The target is a DUF3368 domain-containing protein from an unclassified member of the Euryarchaeota. Its binding site spans two helical stretches and the neighboring loops and strands, mixing hydrophobic and charged side chains.

Target sequence: MSVWADASVLIALDAIGEVDFLHRMLGTVSITRQVAEEVLTERASEALRGAVGTWLHIVPVQGDVRRFRRLGLGHGEASLFLTPRGDTLILDDHAARRLAEAEGRSYTGLLGILSEAARAGVIPRSQARSMLARLAHVRFRMAPDLYERLREEFGDAPGKESPP

The binder is a nanobody, numbered sequentially along its chain.

Starting sequence: QVQLVETGGGLVQAGGSLRLSCAASGNIPNFVRMGWYRQAPGKQRELVAAILNDGTTNYADSVQGRFTISRDNAKNAVYLQMNSLTPEDTAVYFCNAIRLFVGGFSRHTEYWGQGTQVTVSS

Computed backbone of the complex, before any changes:
Amino acid sequence: MSVWADASVLIALDAIGEVDFLHRMLGTVSITRQVAEEVLTERASEALRGAVGTWLHIVPVQGDVRRFRRLGLGHGEASLFLTPRGDTLILDDHAARRLAEAEGRSYTGLLGILSEAARAGVIPRSQARSMLARLAHVRFRMAPDLYERLREEFGDAPGKESPP
Amino acid sequence: QVQLVETGGGLVQAGGSLRLSCAASGNIPNFVRMGWYRQAPGKQRELVAAILNDGTTNYADSVQGRFTISRDNAKNAVYLQMNSLTPEDTAVYFCNAIRLFVGGFSRHTEYWGQGTQVTVSS
């Protein structure tokens, strides 16, 4: 069972200098060639480039993306629906998530990973709060009520934080 | 179903060493964190050491420098090398693992082994 990332997750994490967060949380992560084309631009950091070939694997997928493209998905997003049905997708776009539900695909999002890592005590709540603020600063899309709920969850920790 | 199985406990003289092992049975899940806790009679269970997917480690102050945690991601196994043991290290040692993504949403599950006894004699 593999986990496949969309371009928006990688671009956002790279923009805040936290690409390795995805490795720490998920171990090995796959991307399609189409996603790789979107993220490995001149703007990609050394951390993102170093991840490729170590824990971030480019895995080609075969098939026709036109059906998914007609539903409004970008090239990278559409290619994720050609991955094995038993695998999990990391999706942040609303349209992509609704398609995942309609197709019976398992999915999660970057903010879901962040929240659950904090709840499980794998990262400190203060680190989660900092990442959330930095994601908002680079304009990573998130619903306003989700942002406020997570900000409260991370900012008002009443007790001890678990070590990593 | 995933089960954690500890081995390597036993009786050892003070100053001695033991190596604990823990492996997950069943399907091979992706554990974000593996570690060891211990509980001495009449005391609360305490963290001994933990290790993340990327090799990041965390140790209790009482074992720093004496114990070394490592993991083998291919085998879903975690190890605790315990050196310079003292009677204060006598406890039941529990393997612990945390998995994200149980059930397809961003959720976590915590797994515990049944424990292995470590007894350090004077």

At the outset, the binder's CDR1 and CDR2 loops sit around target residues H23 to G27 and V122, while CDR3 reaches target M25, T108, E116, R119 and A120. Each design makes one or two swaps in the parent, the best binder so far, and is compared with it. All structures and binding outcomes here come from computation, and none is measured.

## Design 1: R33→K and V102→L

R33 in CDR1 only grazes target P164, and V102 in CDR3 has no lasting contact. With both swapped, predicted affinity increases, and this becomes the parent.

K33 stays clear of the target, but L102 rests against target T108, and the binder's F101 gains a backbone hydrogen bond to target E116. Leucine's longer reach may help, though the swaps cannot be credited separately.

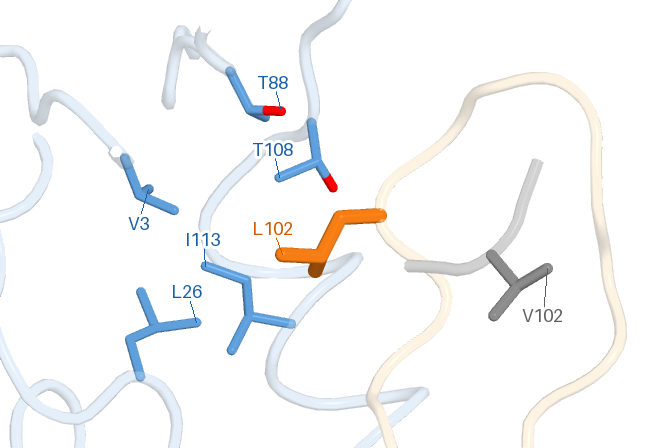
V102→L near target V3, L26, T88, T108 and I113, with the old binder laid onto the new pose, the old side chain gray, the new one orange and target residues blue. These views use one predicted model apiece and draw its polar contacts as dashes; the text follows the consensus of the predictions, so the two can differ.

## Design 2: L52→F and D54→S

In CDR2, L52 lies against target R24 and V122. D54 touches target H23 and forms a salt bridge with R24. The design is far less likely to bind, by the model, and the parent stays.

No reliable pose emerges, so there are no contacts to read. Serine lacks the negative charge that pairs with arginine, which makes it a plausible but unproven cause.

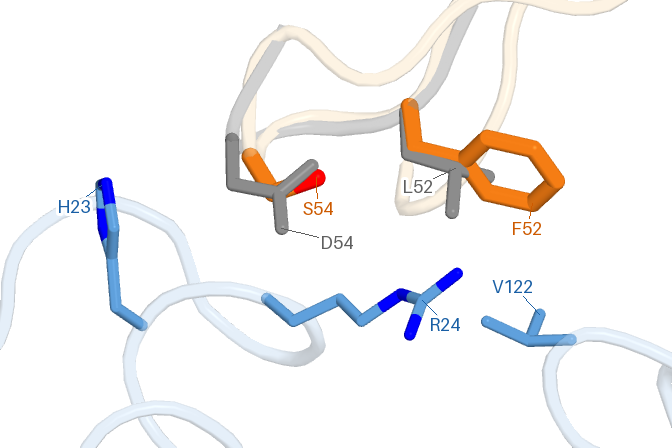
L52→F and D54→S near target H23, R24 and V122, with the variant laid onto the parent's pose.

## Design 3: V32→A and F101→Y

V32 contacts target M25 and V122, while F101 bonds through its backbone to target E116. Predicted affinity is about unchanged, and neither swap is kept.

The binder moves: A32 only brushes target R24 and M25, Y101 loses its hold, and the D54 salt bridge goes. Meanwhile, binder K33 and I98 reach target V122, and K33 bonds to the backbone of target G121. These gains may offset the losses.

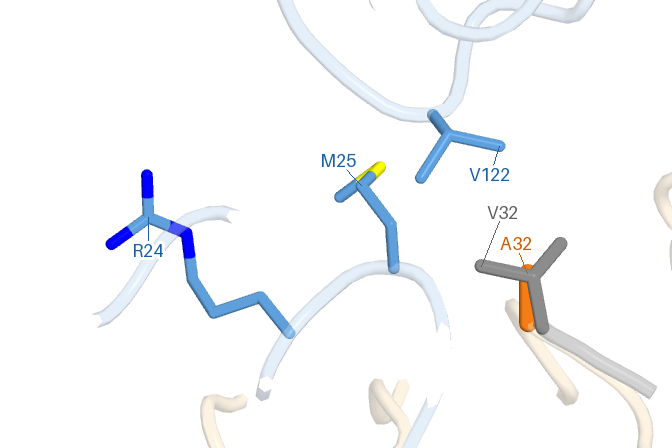
V32→A beside target R24, M25 and V122.

## Design 4: L52→F and T109→D

L52 sits against target R24 and V122, and T109 in CDR3 leans on target R119. This pair comes out far ahead in the prediction and becomes the parent.

F52 keeps leucine's partners, while D109 makes no persistent contact. In the adjusted pose, binder N53 bonds to the backbone of target R24 and T56 also hydrogen-bonds to that arginine, although F101 loses its bond to target E116. The flat ring may seat CDR2 better around R24, but the aspartate could contribute too.

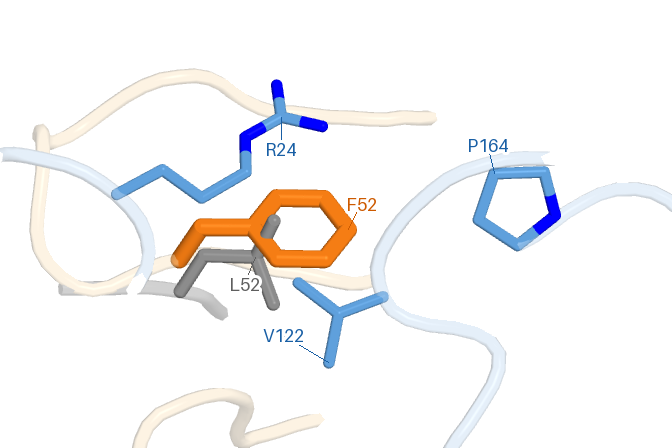
L52→F beside target R24, V122 and P164.

## Design 5: S106→P

The binder's S106, in CDR3, hydrogen-bonds to target T108. With proline there, the nanobody is more likely to bind, by the model, and the swap is carried forward.

P106 nestles against target T108, G112, I113 and E116. Binder L102 now touches target V3, and the backbone of binder G104 bonds to T108. Proline probably supplies a compact nonpolar surface while restraining the loop in a useful shape.

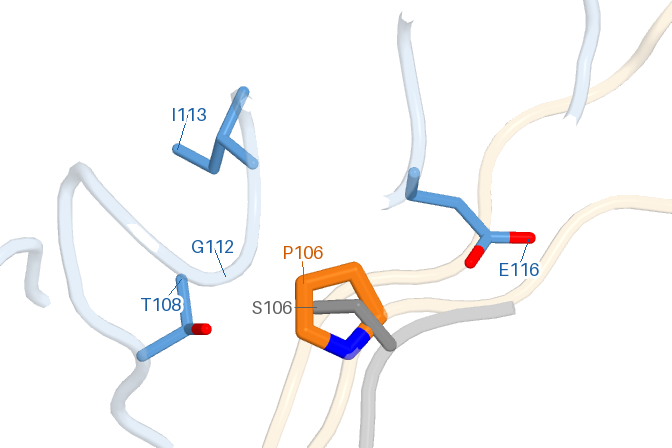
S106→P among target T108, G112, I113 and E116.

## Design 6: D54→S and L100→V

D54 touches target H23 and pairs with R24; L100 in CDR3 contacts target M25 and E116. Predicted affinity decreases sharply, so the parent is retained.

The nanobody docks differently, with S54 bonding to the backbone of target R24 and touching M25 and L26, and V100 moving to target Y107. Losing the charge pair may unseat the binder, but this design cannot separate the two swaps.

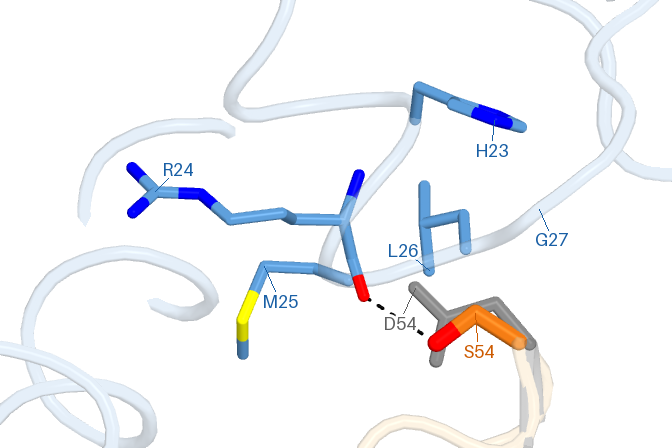
D54→S near target H23, R24, M25, L26 and G27, with the old binder laid onto the new pose.

## Design 7: L100→V

Here only L100, which lies against target M25 and E116, is shortened. The prediction is roughly level with the parent, which stays.

V100 still reaches M25 but no longer E116, so that contact appears dispensable. This also points to D54→S as the main problem in design 6.

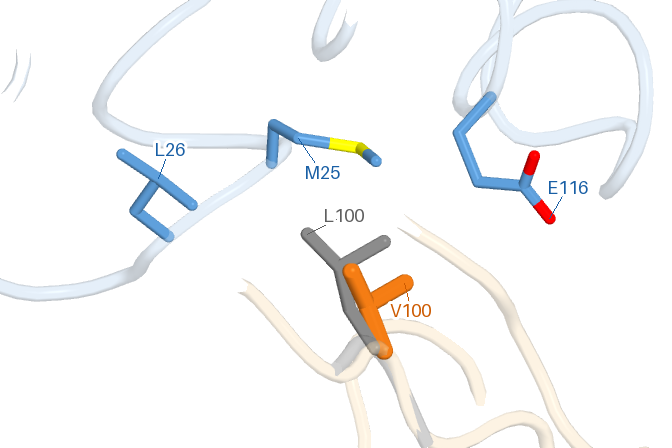
L100→V beside target M25, L26 and E116.

## Design 8: D54→S and G103→D

D54 holds target H23 and R24, whereas G103 in CDR3 merely skims target T88, S106, Y107 and T108. The design falls far behind in the prediction and is dropped.

The binder slips, leaving S54 in faint contact with H23 and R24 and D103 off the target. Binder N53 and T56 also let go of R24, suggesting that the salt bridge supports its neighbors.

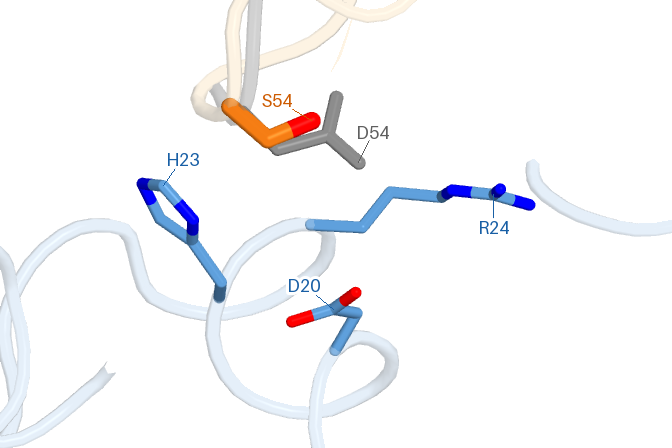
D54→S near target D20, H23 and R24.

## Design 9: F52→Y and L102→Y

F52 rests on target R24 and V122. L102 fits among target V3, L26, T88 and I113. By the model, the double tyrosine design is less likely to bind, and the parent stands.

Y52 keeps the same partners. Y102 gains hydrogen bonds to target T108 and the M25 backbone but loses V3 and T88. Binder G104 also loses its bond to T108, and P106 leaves target I113. A bulky ring at 102 may disturb the loop more than its new bonds repay.

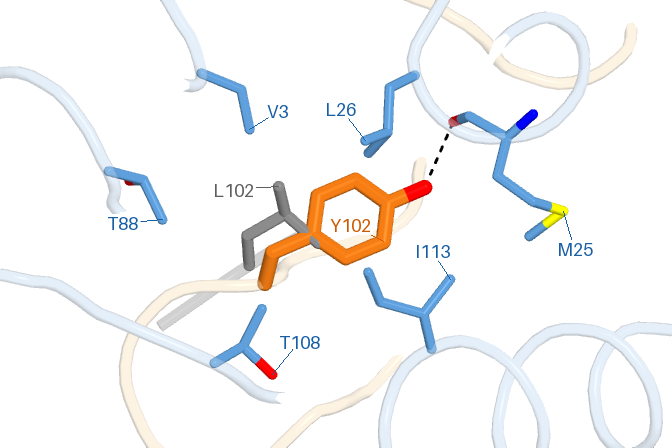
L102→Y among target V3, M25, L26, T88, T108 and I113.

## Design 10: D54→S

D54, which touches target H23 and forms the salt bridge with R24, is now swapped alone. Predicted affinity decreases steeply, and the aspartate stays.

S54 retains only H23, and binder N53 and T56 lose their hold on R24. A new contact between binder I98 and target V122 does not compensate. This swap is enough to cause a large loss, probably because the charge pair organizes CDR2 around the arginine.

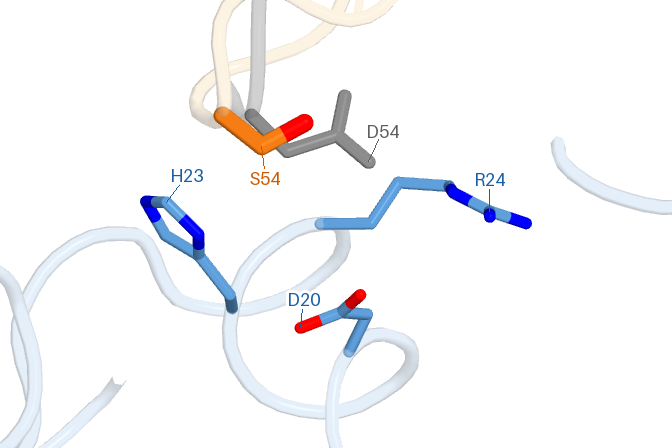
D54→S beside target D20, H23 and R24.

## Design 11: L102→F and G103→D

L102 occupies the patch of target V3, L26, T88 and I113, and G103 lightly touches the surface beside it. This design comes out behind in the prediction and is set aside.

F102 contacts target L26, T108 and I113 but, like tyrosine, misses V3 and T88. D103 makes only glancing contact, and binder G104 loses its backbone bonds to target Y107 and T108. Again the ring may fit poorly, though aspartate could share the blame.

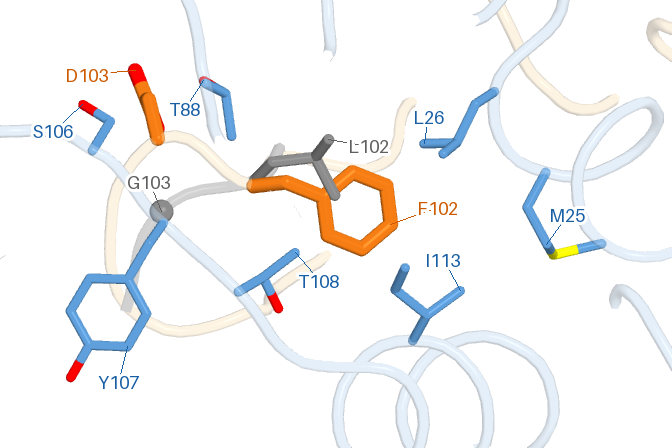
L102→F and G103→D near target M25, L26, T88, S106, Y107, T108 and I113.

## Design 12: F52→W and D54→S

F52 lies against target R24 and V122, next to the salt bridge from D54 to R24. The model rates this design far less likely to bind, leaving the parent in place.

It yields no trustworthy pose. Because D54→S is so costly alone, little can be learned about tryptophan, except that it offers no rescue.

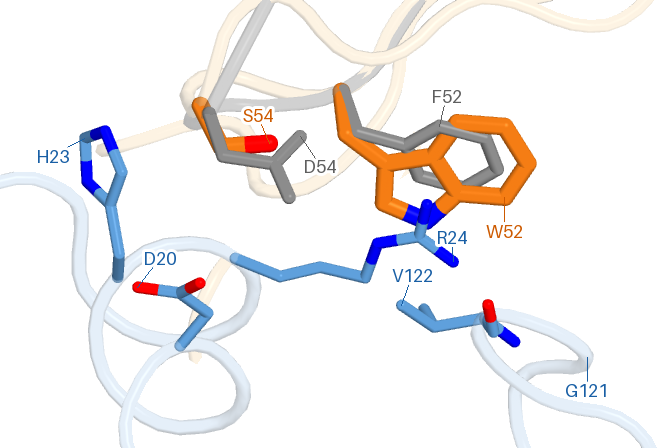
F52→W and D54→S near target D20, H23, R24, G121 and V122, with the variant laid onto the parent's pose.

## Design 13: N53→Q and G104→Y

N53 bonds to the backbone of target R24 and touches R24 and G27. G104 uses its backbone to bond with target Y107 and T108. Predicted affinity holds about steady, so the parent continues.

Q53 bonds to the backbones of target R24 and M25. Y104 keeps the backbone bond to target Y107 and leans against that residue, while binder G103 takes over the bond to T108. Preserving these links may explain why larger side chains are tolerated.

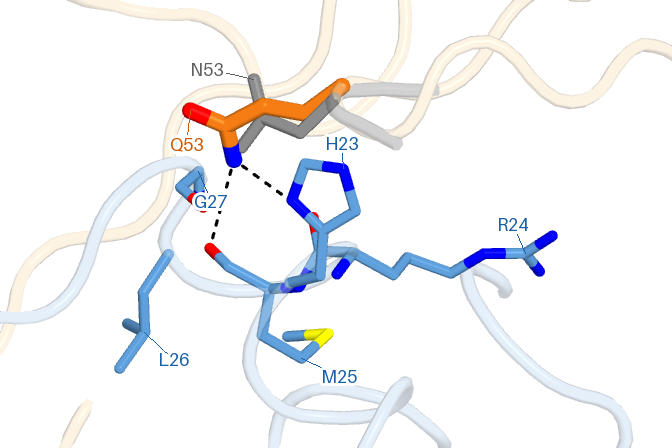
N53→Q beside target H23, R24, M25, L26 and G27.

## Design 14: G103→D

The binder's G103 only grazes target T88, S106, Y107 and T108. Swapping it alone makes little difference to the prediction, and glycine is kept.

D103 brushes target S106, and binder G104 loses its backbone bond to target Y107, apparently at little cost. This makes L102→F the likelier cause of the decline in design 11.

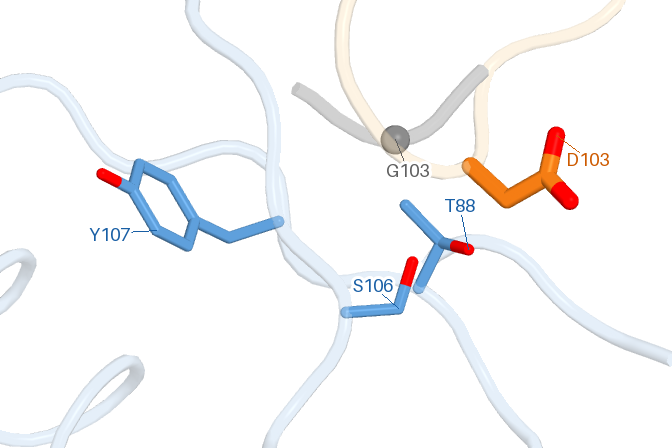
G103→D near target T88, S106 and Y107.

## Design 15: I98→W and G104→R

I98 in CDR3 touches target A120, and G104 makes backbone bonds to target Y107 and T108. Predicted affinity decreases, and both swaps are discarded.

W98 still touches A120. R104 gains a salt bridge with target E101 and more contact with Y107, while binder G103 bonds to T108. However, binder P106 loses target E116, and binder H108 loses target R119. CDR3 may be eased away from the helix, though it is unclear which swap is responsible.

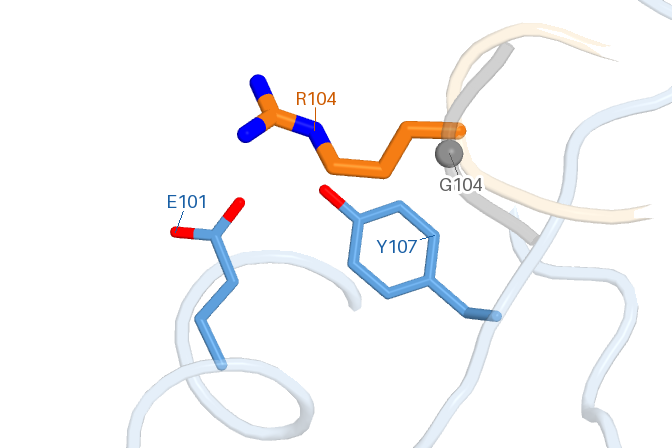
G104→R beside target E101 and Y107.

## Design 16: F52→Y and T56→E

F52 contacts target R24 and V122, and T56 hydrogen-bonds to R24. The design is about as likely to bind as the parent, by the model, and does not replace it.

Y52 preserves the ring's contacts, and E56 forms a salt bridge with R24. With D54 already paired there, another acid may add little. Tyrosine seems tolerable at 52, which points toward L102→Y as the cost in design 9.

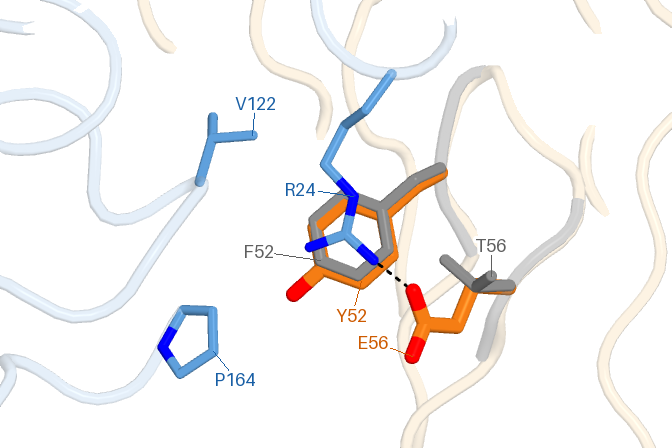
F52→Y and T56→E near target R24, V122 and P164.

## Design 17: F52→Y and D54→S

F52 sits on target R24 and V122, while D54 touches target H23 and pairs with R24. The result lands far behind in the prediction, and the parent remains.

Y52 adds contact with target M25 and a bond to the V122 backbone, and S54 still touches H23 and R24. Yet the salt bridge is gone, along with the hydrogen bonds from binder N53 and T56 to R24. The extra contacts apparently cannot replace that network.

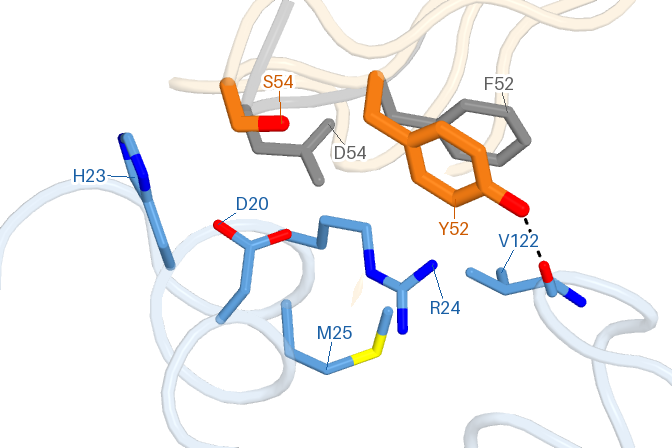
F52→Y and D54→S near target D20, H23, R24, M25 and V122.

## The overall best

Design 5 is the best, carrying R33→K, L52→F, V102→L, S106→P and T109→D. Its predicted affinity is far above that of the starting nanobody, and its interface is modelled with confidence.

Final sequence: QVQLVETGGGLVQAGGSLRLSCAASGNIPNFVKMGWYRQAPGKQRELVAAIFNDGTTNYADSVQGRFTISRDNAKNAVYLQMNSLTPEDTAVYFCNAIRLFLGGFPRHDEYWGQGTQVTVSS

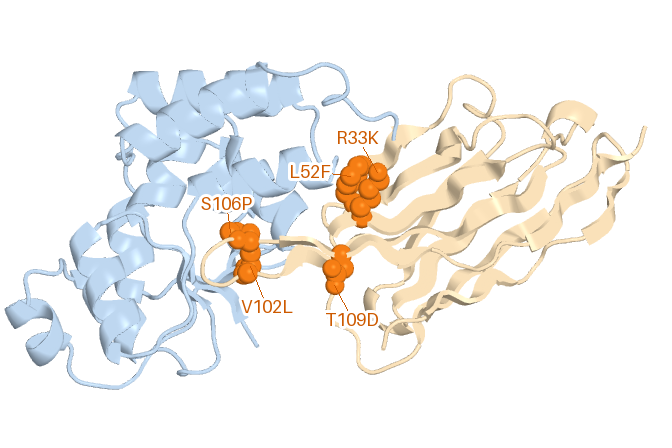
The final complex, with the target pale blue, the binder pale orange and side chains that differ from the start shown as orange spheres.

## What this target wants

The predictions favor a CDR2 built around target R24. The clearest preference is for aspartate at binder position 54, supported by hydrogen-bonding side chains at 53 and 56. Phenylalanine at 52 suits the surface of target R24 and V122, although its benefit is never isolated, and tyrosine appears acceptable.

In CDR3, they favor leucine at 102 against target V3, L26, T88 and I113, and proline at 106 against the helix bearing target G112, I113 and E116. Binder H108, never varied, hydrogen-bonds to E116 and touches target R119 and A120. Nonpolar side chains at binder 32 and 100 cover target M25, with some freedom in size, and position 103 accepts glycine or aspartate.

The predictions argue most strongly against serine at 54, and more tentatively against aromatic rings at 102 and the combination of tryptophan at 98 with arginine at 104. They give no reward for new hydrogen bonds or salt bridges that come at the expense of the hold on R24 or the fit of CDR3.